# Editing an antibody Fv against a HEPN domain protein

The target is a HEPN domain-containing protein from Nitrospirota.

Target sequence: MTDEAIPKEIARALEVLGLTLPVTTEDLERAKRVQLYTWNPARYANLTNNPKKYMEAYKKAEEMTSLVEASYALLCAVLVPDDTPDNSSPL

Starting Fv, with VH and VL each numbered sequentially: VH: QVQLVQSGAEVKKPGASVKVSCKASGYDIFYFFFHWVRQAPGQGLEWMGRINALINETKYAPRLQDRVTMTRDTSTSTVYMELSSLRSEDTAVYYCARSRRGELDYWGQGTTVTVSS VL: DVVMTQSPLSLPVTLGQPASISCKSSQSLLNRDGKNKLNWFQQRPGQSPRRLIYWASNRASGVPDRFSGSGSGTDFTLKISRVEAEDVGVYYCMQNIQSPYTFGQGTRLEIK

Co-folded model of the target and the binder:
Amino acid sequence: MTDEAIPKEIARALEVLGLTLPVTTEDLERAKRVQLYTWNPARYANLTNNPKKYMEAYKKAEEMTSLVEASYALLCAVLVPDDTPDNSSPL
Amino acid sequence: QVQLVQSGAEVKKPGASVKVSCKASGYDIFYFFFHWVRQAPGQGLEWMGRINALINETKYAPRLQDRVTMTRDTSTSTVYMELSSLRSEDTAVYYCARSRRGELDYWGQGTTVTVSS
Amino acid sequence: DVVMTQSPLSLPVTLGQPASISCKSSQSLLNRDGKNKLNWFQQRPGQSPRRLIYWASNRASGVPDRFSGSGSGTDFTLKISRVEAEDVGVYYCMQNIQSPYTFGQGTRLEIK
Repeated sequence: MTDEAIPKEIARALEVLGLTLPVTTEDLERAKRVQLYTWNPARYANLTNNPKKYMEAYKKAEEMTSLVEASYALLCAVLVPDDTPDNSSPL
Repeated sequence: QVQLVQSGAEVKKPGASVKVSCKASGYDIFYFFFHWVRQAPGQGLEWMGRINALINETKYAPRLQDRVTMTRDTSTSTVYMELSSLRSEDTAVYYCARSRRGELDYWGQGTTVTVSS
Repeated sequence: DVVMTQSPLSLPVTLGQPASISCKSSQSLLNRDGKNKLNWFQQRPGQSPRRLIYWASNRASGVPDRFSGSGSGTDFTLKISRVEAEDVGVYYCMQNIQSPYTFGQGTRLEIK
């Protein structure tokens, strides 16, 4: 497998989570936690006394959080066998 | 339209090998696991194993792992199951099926393999 | 291996009457995500298996609403509210909580 053979949607999801194949279920979970913490919208809501930059950061955080969740869901669906008991967070 | 089209029936002698193909159309095989399930005449279903086409990773049923090999050819959207050292009890219909989380939502038409002396 | 036990193995039913098939597993099929990894399949004579139910109770696309699944943990049931002639065949439960995936023995549904 190479990045040339990988569908763009899957490649983008890996990029969003900062991962390269091969990945384990543990890698997916860790990456999700790290990215959700990084992009937590509440953290950016309190960043600055500059209202325009504040709103830009908050909006970006919301976009990235949504993208992280979607990327994680896709990668789980295509990479995690259903018979893998693991440390996935309950949602 | 999702289709899994399998290769034709095979007649084999004990000790030989058989390789069954399963061609997927209507979707990108990188998004799914592919499974092989067999059914001996008048009997139930036996899961043989699975392959993830994206990373070429396989998992085989322990009873068969010494004799089964699953492969894929991404350029032709085809997965393969090869069973070696055939015995009469390997006479069965062999099915491929797909899943994303082991749900086997679509099945091929089946391939009859007959092993007779 | 997870052992899947179906009952009855043979189920003659009068057209229009309900049918019920039991499937029991040797260990819990309830995953951490709250889903029971139990599936039901129908195999009509001479055909490939067809998925009816996934996650114990979710009807697959295109499956008539007279089919329903229920249960959790180790005990599961497939019900057909009114049996039709096209329902003749063998019904299998399958667990996918762990490898190897295993099927019940099958229940042959026939019209009396």

Every structure and outcome here is a computed prediction, and none has been checked in an experiment.

## Step 1: VH F33I and VL R32N

Compared with the starting design, VH F33I with VL R32N produces far looser predicted binding. VH F33 originally lies against target L79, V80 and P81, while VL R32 touches target S88. Isoleucine may be a poor substitute for a broad aromatic ring, but the variant has no reliable pose, and either replacement could be responsible. Neither is kept.

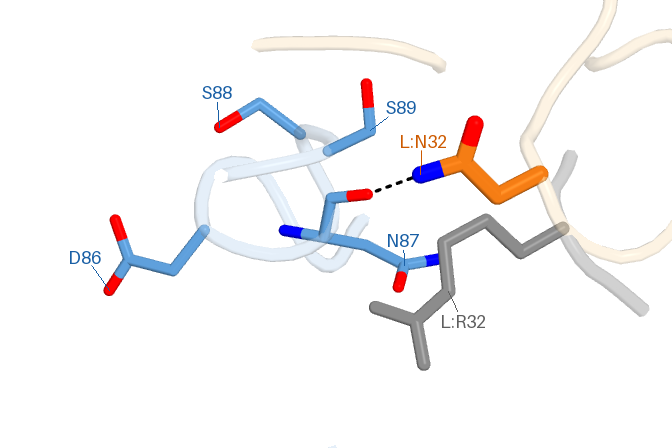
VL R32N near target D86, N87, S88 and S89, with the old side chain gray, the new one orange and target residues blue. Throughout, dashed lines are the polar contacts of just the one model drawn; the text counts only contacts that most of the models share.

## Step 2: VL N96H

With VL N96H, modelled target engagement is comparable to that of the working design. Asparagine hydrogen-bonds to target D82; histidine rests against that residue and bonds to its backbone. VL Y101 also gains a hydrogen bond to target D83. One polar side chain seems to stand in for another, and N96 stays.

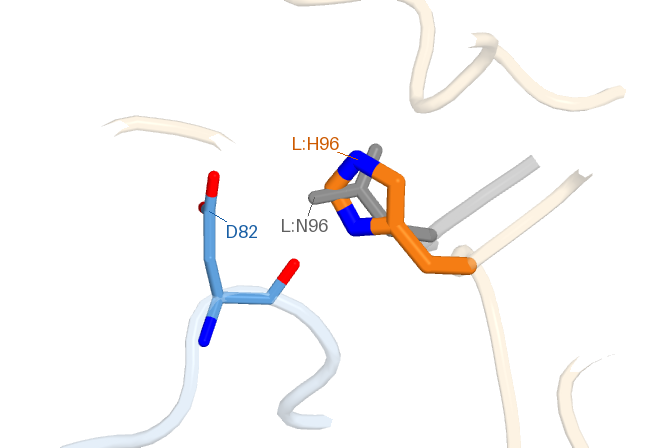
VL N96H beside target D82.

## Step 3: VH F33L and VL S99A

Calculations indicate that VH F33L with VL S99A disfavors complex formation. Beforehand, VH F33 covers target L79 through P81, and the backbone of VL S99 hydrogen-bonds to target D83. The new contacts are too uncertain to describe. Alanine retains that backbone, so suspicion falls on the lost ring, though its effect is not isolated. Both replacements are dropped.

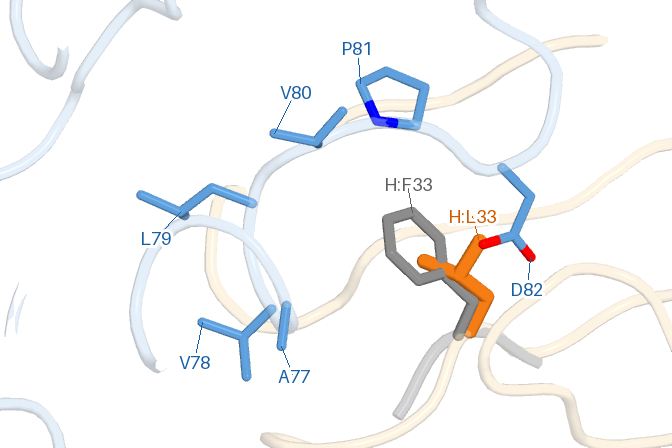
VH F33L alongside target A77 through D82.

## Step 4: VH Y31T and VL I97V

Here's the takeaway for VH Y31T with VL I97V: predicted binding deteriorates sharply. VH Y31 nestles against target P7, I10, L74 and V78 and hydrogen-bonds to target E9, whereas VL I97 only grazes target D82 and D83. The variant cannot be placed with confidence. Threonine is probably too short to do the tyrosine's work, although the VL replacement may contribute. The working design is unchanged.

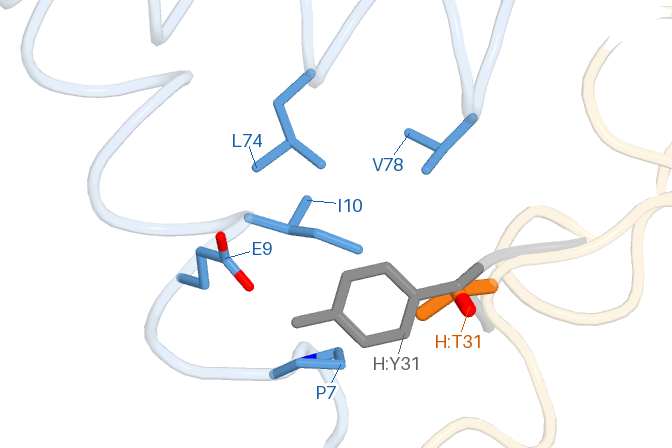
VH Y31T, overlaid on the earlier design's pose, with target P7, E9, I10, L74 and V78.

## Step 5: VH I55Q

Once VH I55Q is in the sequence, affinity is expected to be higher. In CDR-H2, isoleucine contacts target M1, L21 and L79. Glutamine gives up M1, keeps both leucines, reaches target P22 and V23, and hydrogen-bonds to the V23 backbone.

The likely advantage is that glutamine's methylene groups preserve nonpolar contact while its amide finds a partner in the target loop. Even a hydrophobic stretch has a polar backbone to offer. VH Q55 joins the working design.

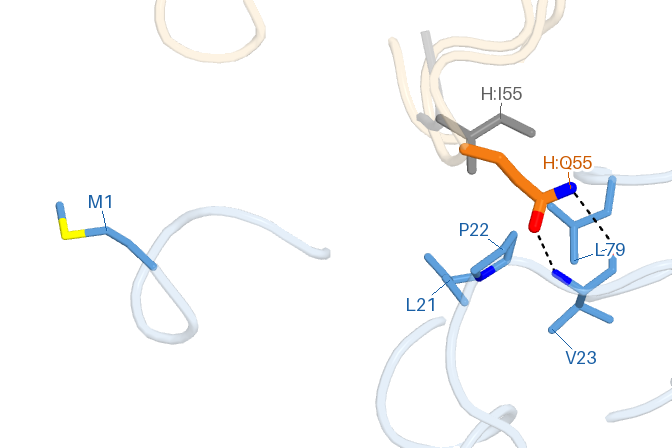
VH I55Q among target M1, L21, P22, V23 and L79.

## Step 6: VH F34Y

Following VH F34Y, computed binding is essentially unaltered. Neither ring makes lasting contact with the target from this CDR-H1 position. Elsewhere, target D82 gains a hydrogen bond to the VH G102 backbone and escapes the like charge of VH E103, but loses its salt bridge with VL K37. These shifts may offset one another, and F34 remains.

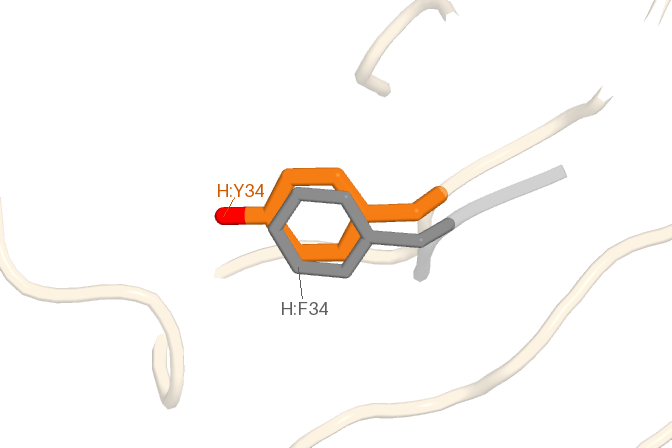
VH F34Y, with no target residue close enough to draw.

## Step 7: VH Q55T and VL N31S

Relative to the working design, VH Q55T with VL N31S produces looser modelled binding. Threonine loses glutamine's hydrogen bond to target V23 and merely brushes target M1 and L79. VH F33 and L54 also slip off target L79. In CDR-L1, serine gives up only a faint contact with target D86. The larger losses point toward VH, but this pair alone cannot settle the matter. Neither replacement is carried forward.

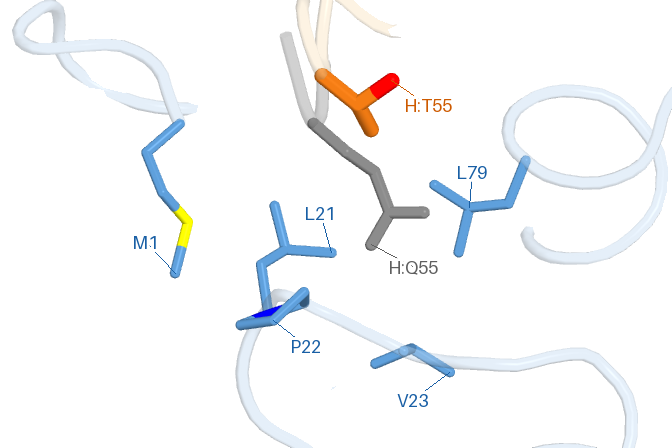
VH Q55T with target M1, L21, P22, V23 and L79.

## Step 8: VL D33G

VL D33G leaves predicted target engagement about level with the working design. The aspartate has no stable target partner, and glycine just skims target S88. A few contacts appear elsewhere, including VH R101 against target L91 and VL R32 against target S88, without an evident benefit. VL D33 is retained.

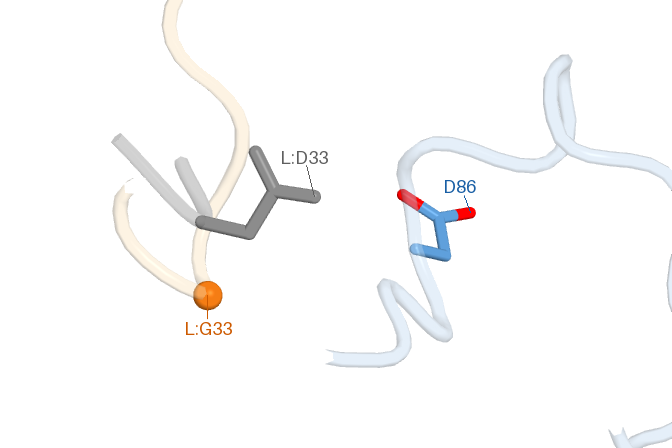
VL D33G near target D86.

## Step 9: VH L54Y and VL N31D

The calculations suggest that VH L54Y with VL N31D strongly disfavors complex formation. VH L54 sits in a hydrophobic cluster of target I6, I10, L21 and L79, while VL N31 lightly touches target D86. No dependable pose emerges for the variant. Tyrosine might crowd the cluster, aspartate might repel target D86, or both. The pair is set aside.

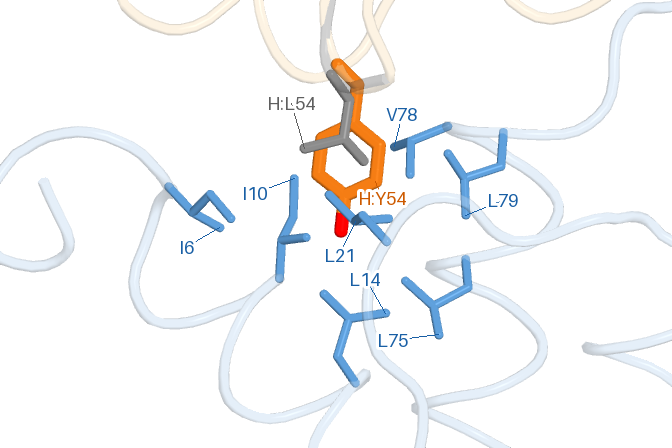
VH L54Y, overlaid on the earlier design's pose, amid target residues including I6, I10, L21 and L79.

## Step 10: VH Q55T

The takeaway for VH Q55T alone is that predicted binding deteriorates. Contacts with target L21, P22 and V23 disappear, along with the backbone hydrogen bond, leaving a glancing touch on target L79. This replacement therefore needs no help from VL N31S to cause a setback. Threonine is polar too, so glutamine's reach appears to matter. Q55 stays.

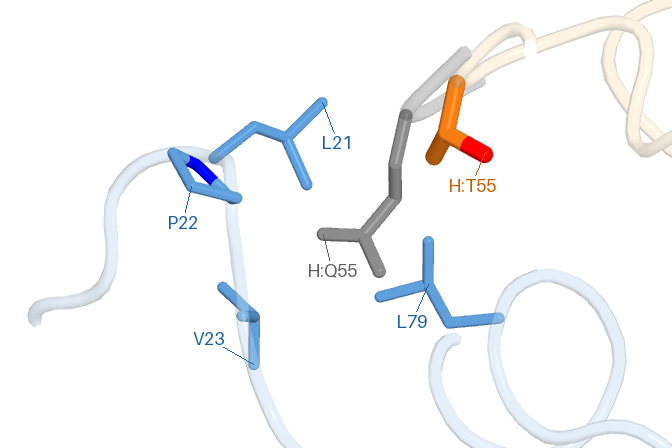
VH Q55T beside target L21, P22, V23 and L79.

## Step 11: VH R50E

With VH R50E in place, affinity is predicted to be lower. The CDR-H2 arginine leans on target P81 and forms a salt bridge with target D83. Glutamate loses both and puts a negative charge beside that aspartate. VH K59 picks up a salt bridge to target D83, apparently without making up the difference, and VL K37 loses its bridge to target D82. The working design keeps R50.

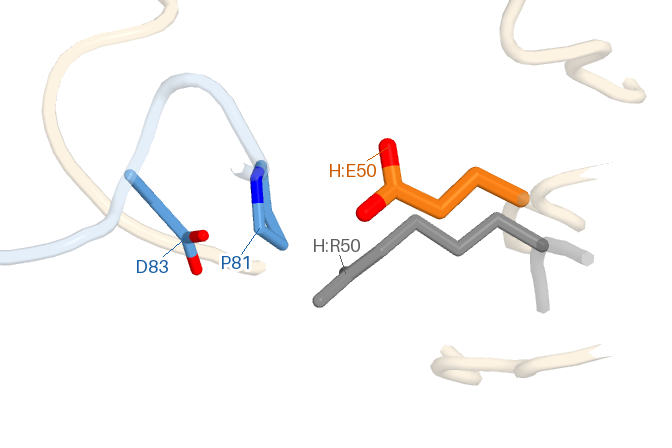
VH R50E next to target P81 and D83.

## Step 12: VH E103K and VL R32S

Following VH E103K and VL R32S, modelled binding is enhanced. In CDR-H3, glutamate presses against target D82, bringing two negative charges together. Lysine has no steady target contact, so any benefit there probably comes from relieving repulsion.

In CDR-L1, arginine only grazes target D86 and N87, while the smaller serine settles against D86 and hydrogen-bonds to it. VL Y101 also gains a hydrogen bond to target D83. The credit cannot be divided between the replacements, and both enter the working design.

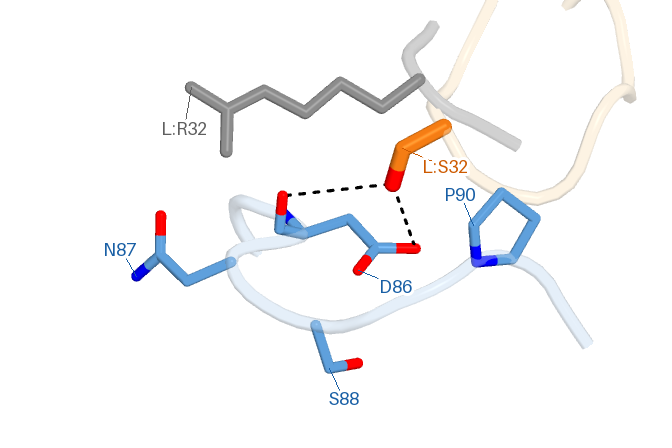
VL R32S with target D86, N87, S88 and P90.

## Step 13: VH R50N

Set against the working design, VH R50N produces looser computed binding. Asparagine holds neither target P81 nor D83, and VH K59 again forms a substitute salt bridge to D83. Since a neutral residue falls short as well as an acidic one, repulsion seems to be only part of the story. Arginine's own length and charge likely count, and it remains.

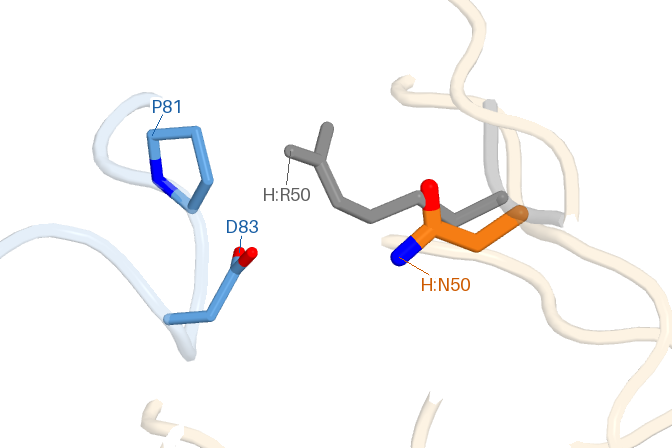
VH R50N near target P81 and D83.

## Step 14: VH Y27L

Under VH Y27L, predicted target engagement is comparable to the working design's. The CDR-H1 tyrosine touches target P7, and leucine lets that contact go. It may be dispensable because VH F30 and Y31 also meet this proline. The replacement is not adopted.

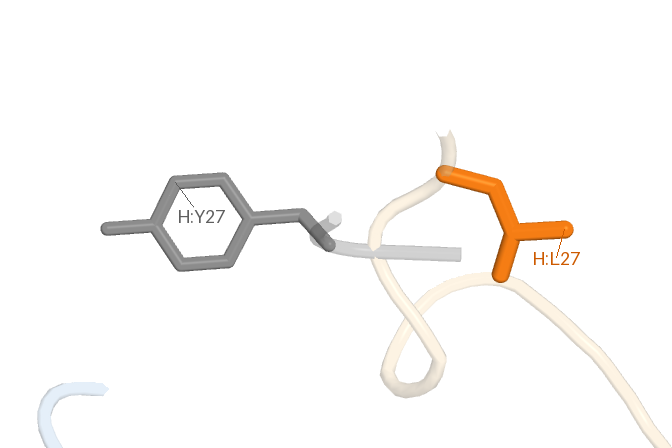
VH Y27L, with the old binder overlaid on the new pose and no target residue close enough to draw.

## Step 15: VH R100Q and VL S99T

Calculations indicate that VH R100Q with VL S99T is roughly neutral toward complex formation. Glutamine firms up a marginal contact with target A77, and threonine does the same with target D83. Meanwhile, VL S32 loses its hydrogen bond to target D86, perhaps cancelling those gains. Neither replacement is kept.

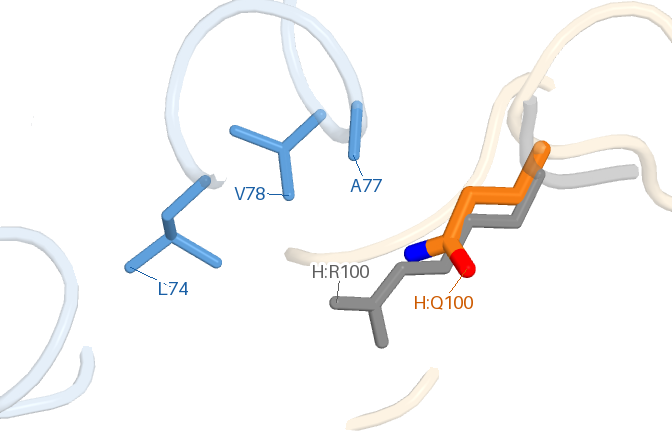
VH R100Q beside target L74, A77 and V78.

## The resulting design

The best design overall carries VH I55Q, VH E103K and VL R32S. It is predicted to bind far better than the starting Fv, with moderate confidence in the modelled interface.

Final sequence: VH: QVQLVQSGAEVKKPGASVKVSCKASGYDIFYFFFHWVRQAPGQGLEWMGRINALQNETKYAPRLQDRVTMTRDTSTSTVYMELSSLRSEDTAVYYCARSRRGKLDYWGQGTTVTVSS VL: DVVMTQSPLSLPVTLGQPASISCKSSQSLLNSDGKNKLNWFQQRPGQSPRRLIYWASNRASGVPDRFSGSGSGTDFTLKISRVEAEDVGVYYCMQNIQSPYTFGQGTRLEIK

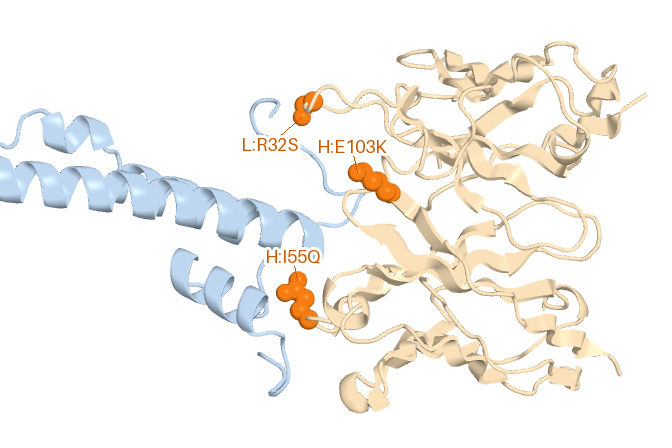
The whole final complex, with the target pale blue, the binder pale orange and side chains that differ from the start as orange spheres.

## What this target wants from a binder

The predictions favor a hydrophobic core supplied by VH: aromatic Y31 against target P7, I10 and V78, aromatic F33 along target L79 through P81, and compact, aliphatic L54 among the target's leucines and isoleucines. Replacing these looks risky, though each was changed only alongside a VL residue. At VH 55, they favor glutamine, long enough to hydrogen-bond to the target V23 backbone, over isoleucine or threonine.

Along the target's acidic loop, the favored arrangement is arginine at VH 50 for D83 and a hydrogen-bonding asparagine or histidine at VL 96 for D82. A small polar serine at VL 32, facing target D86, is favored in combination with lysine replacing glutamate at VH 103.

The models argue against shortening VH 55, giving up VH R50 or placing negative charge beside the target's aspartates. Extra contacts at the edges do not necessarily improve predicted binding.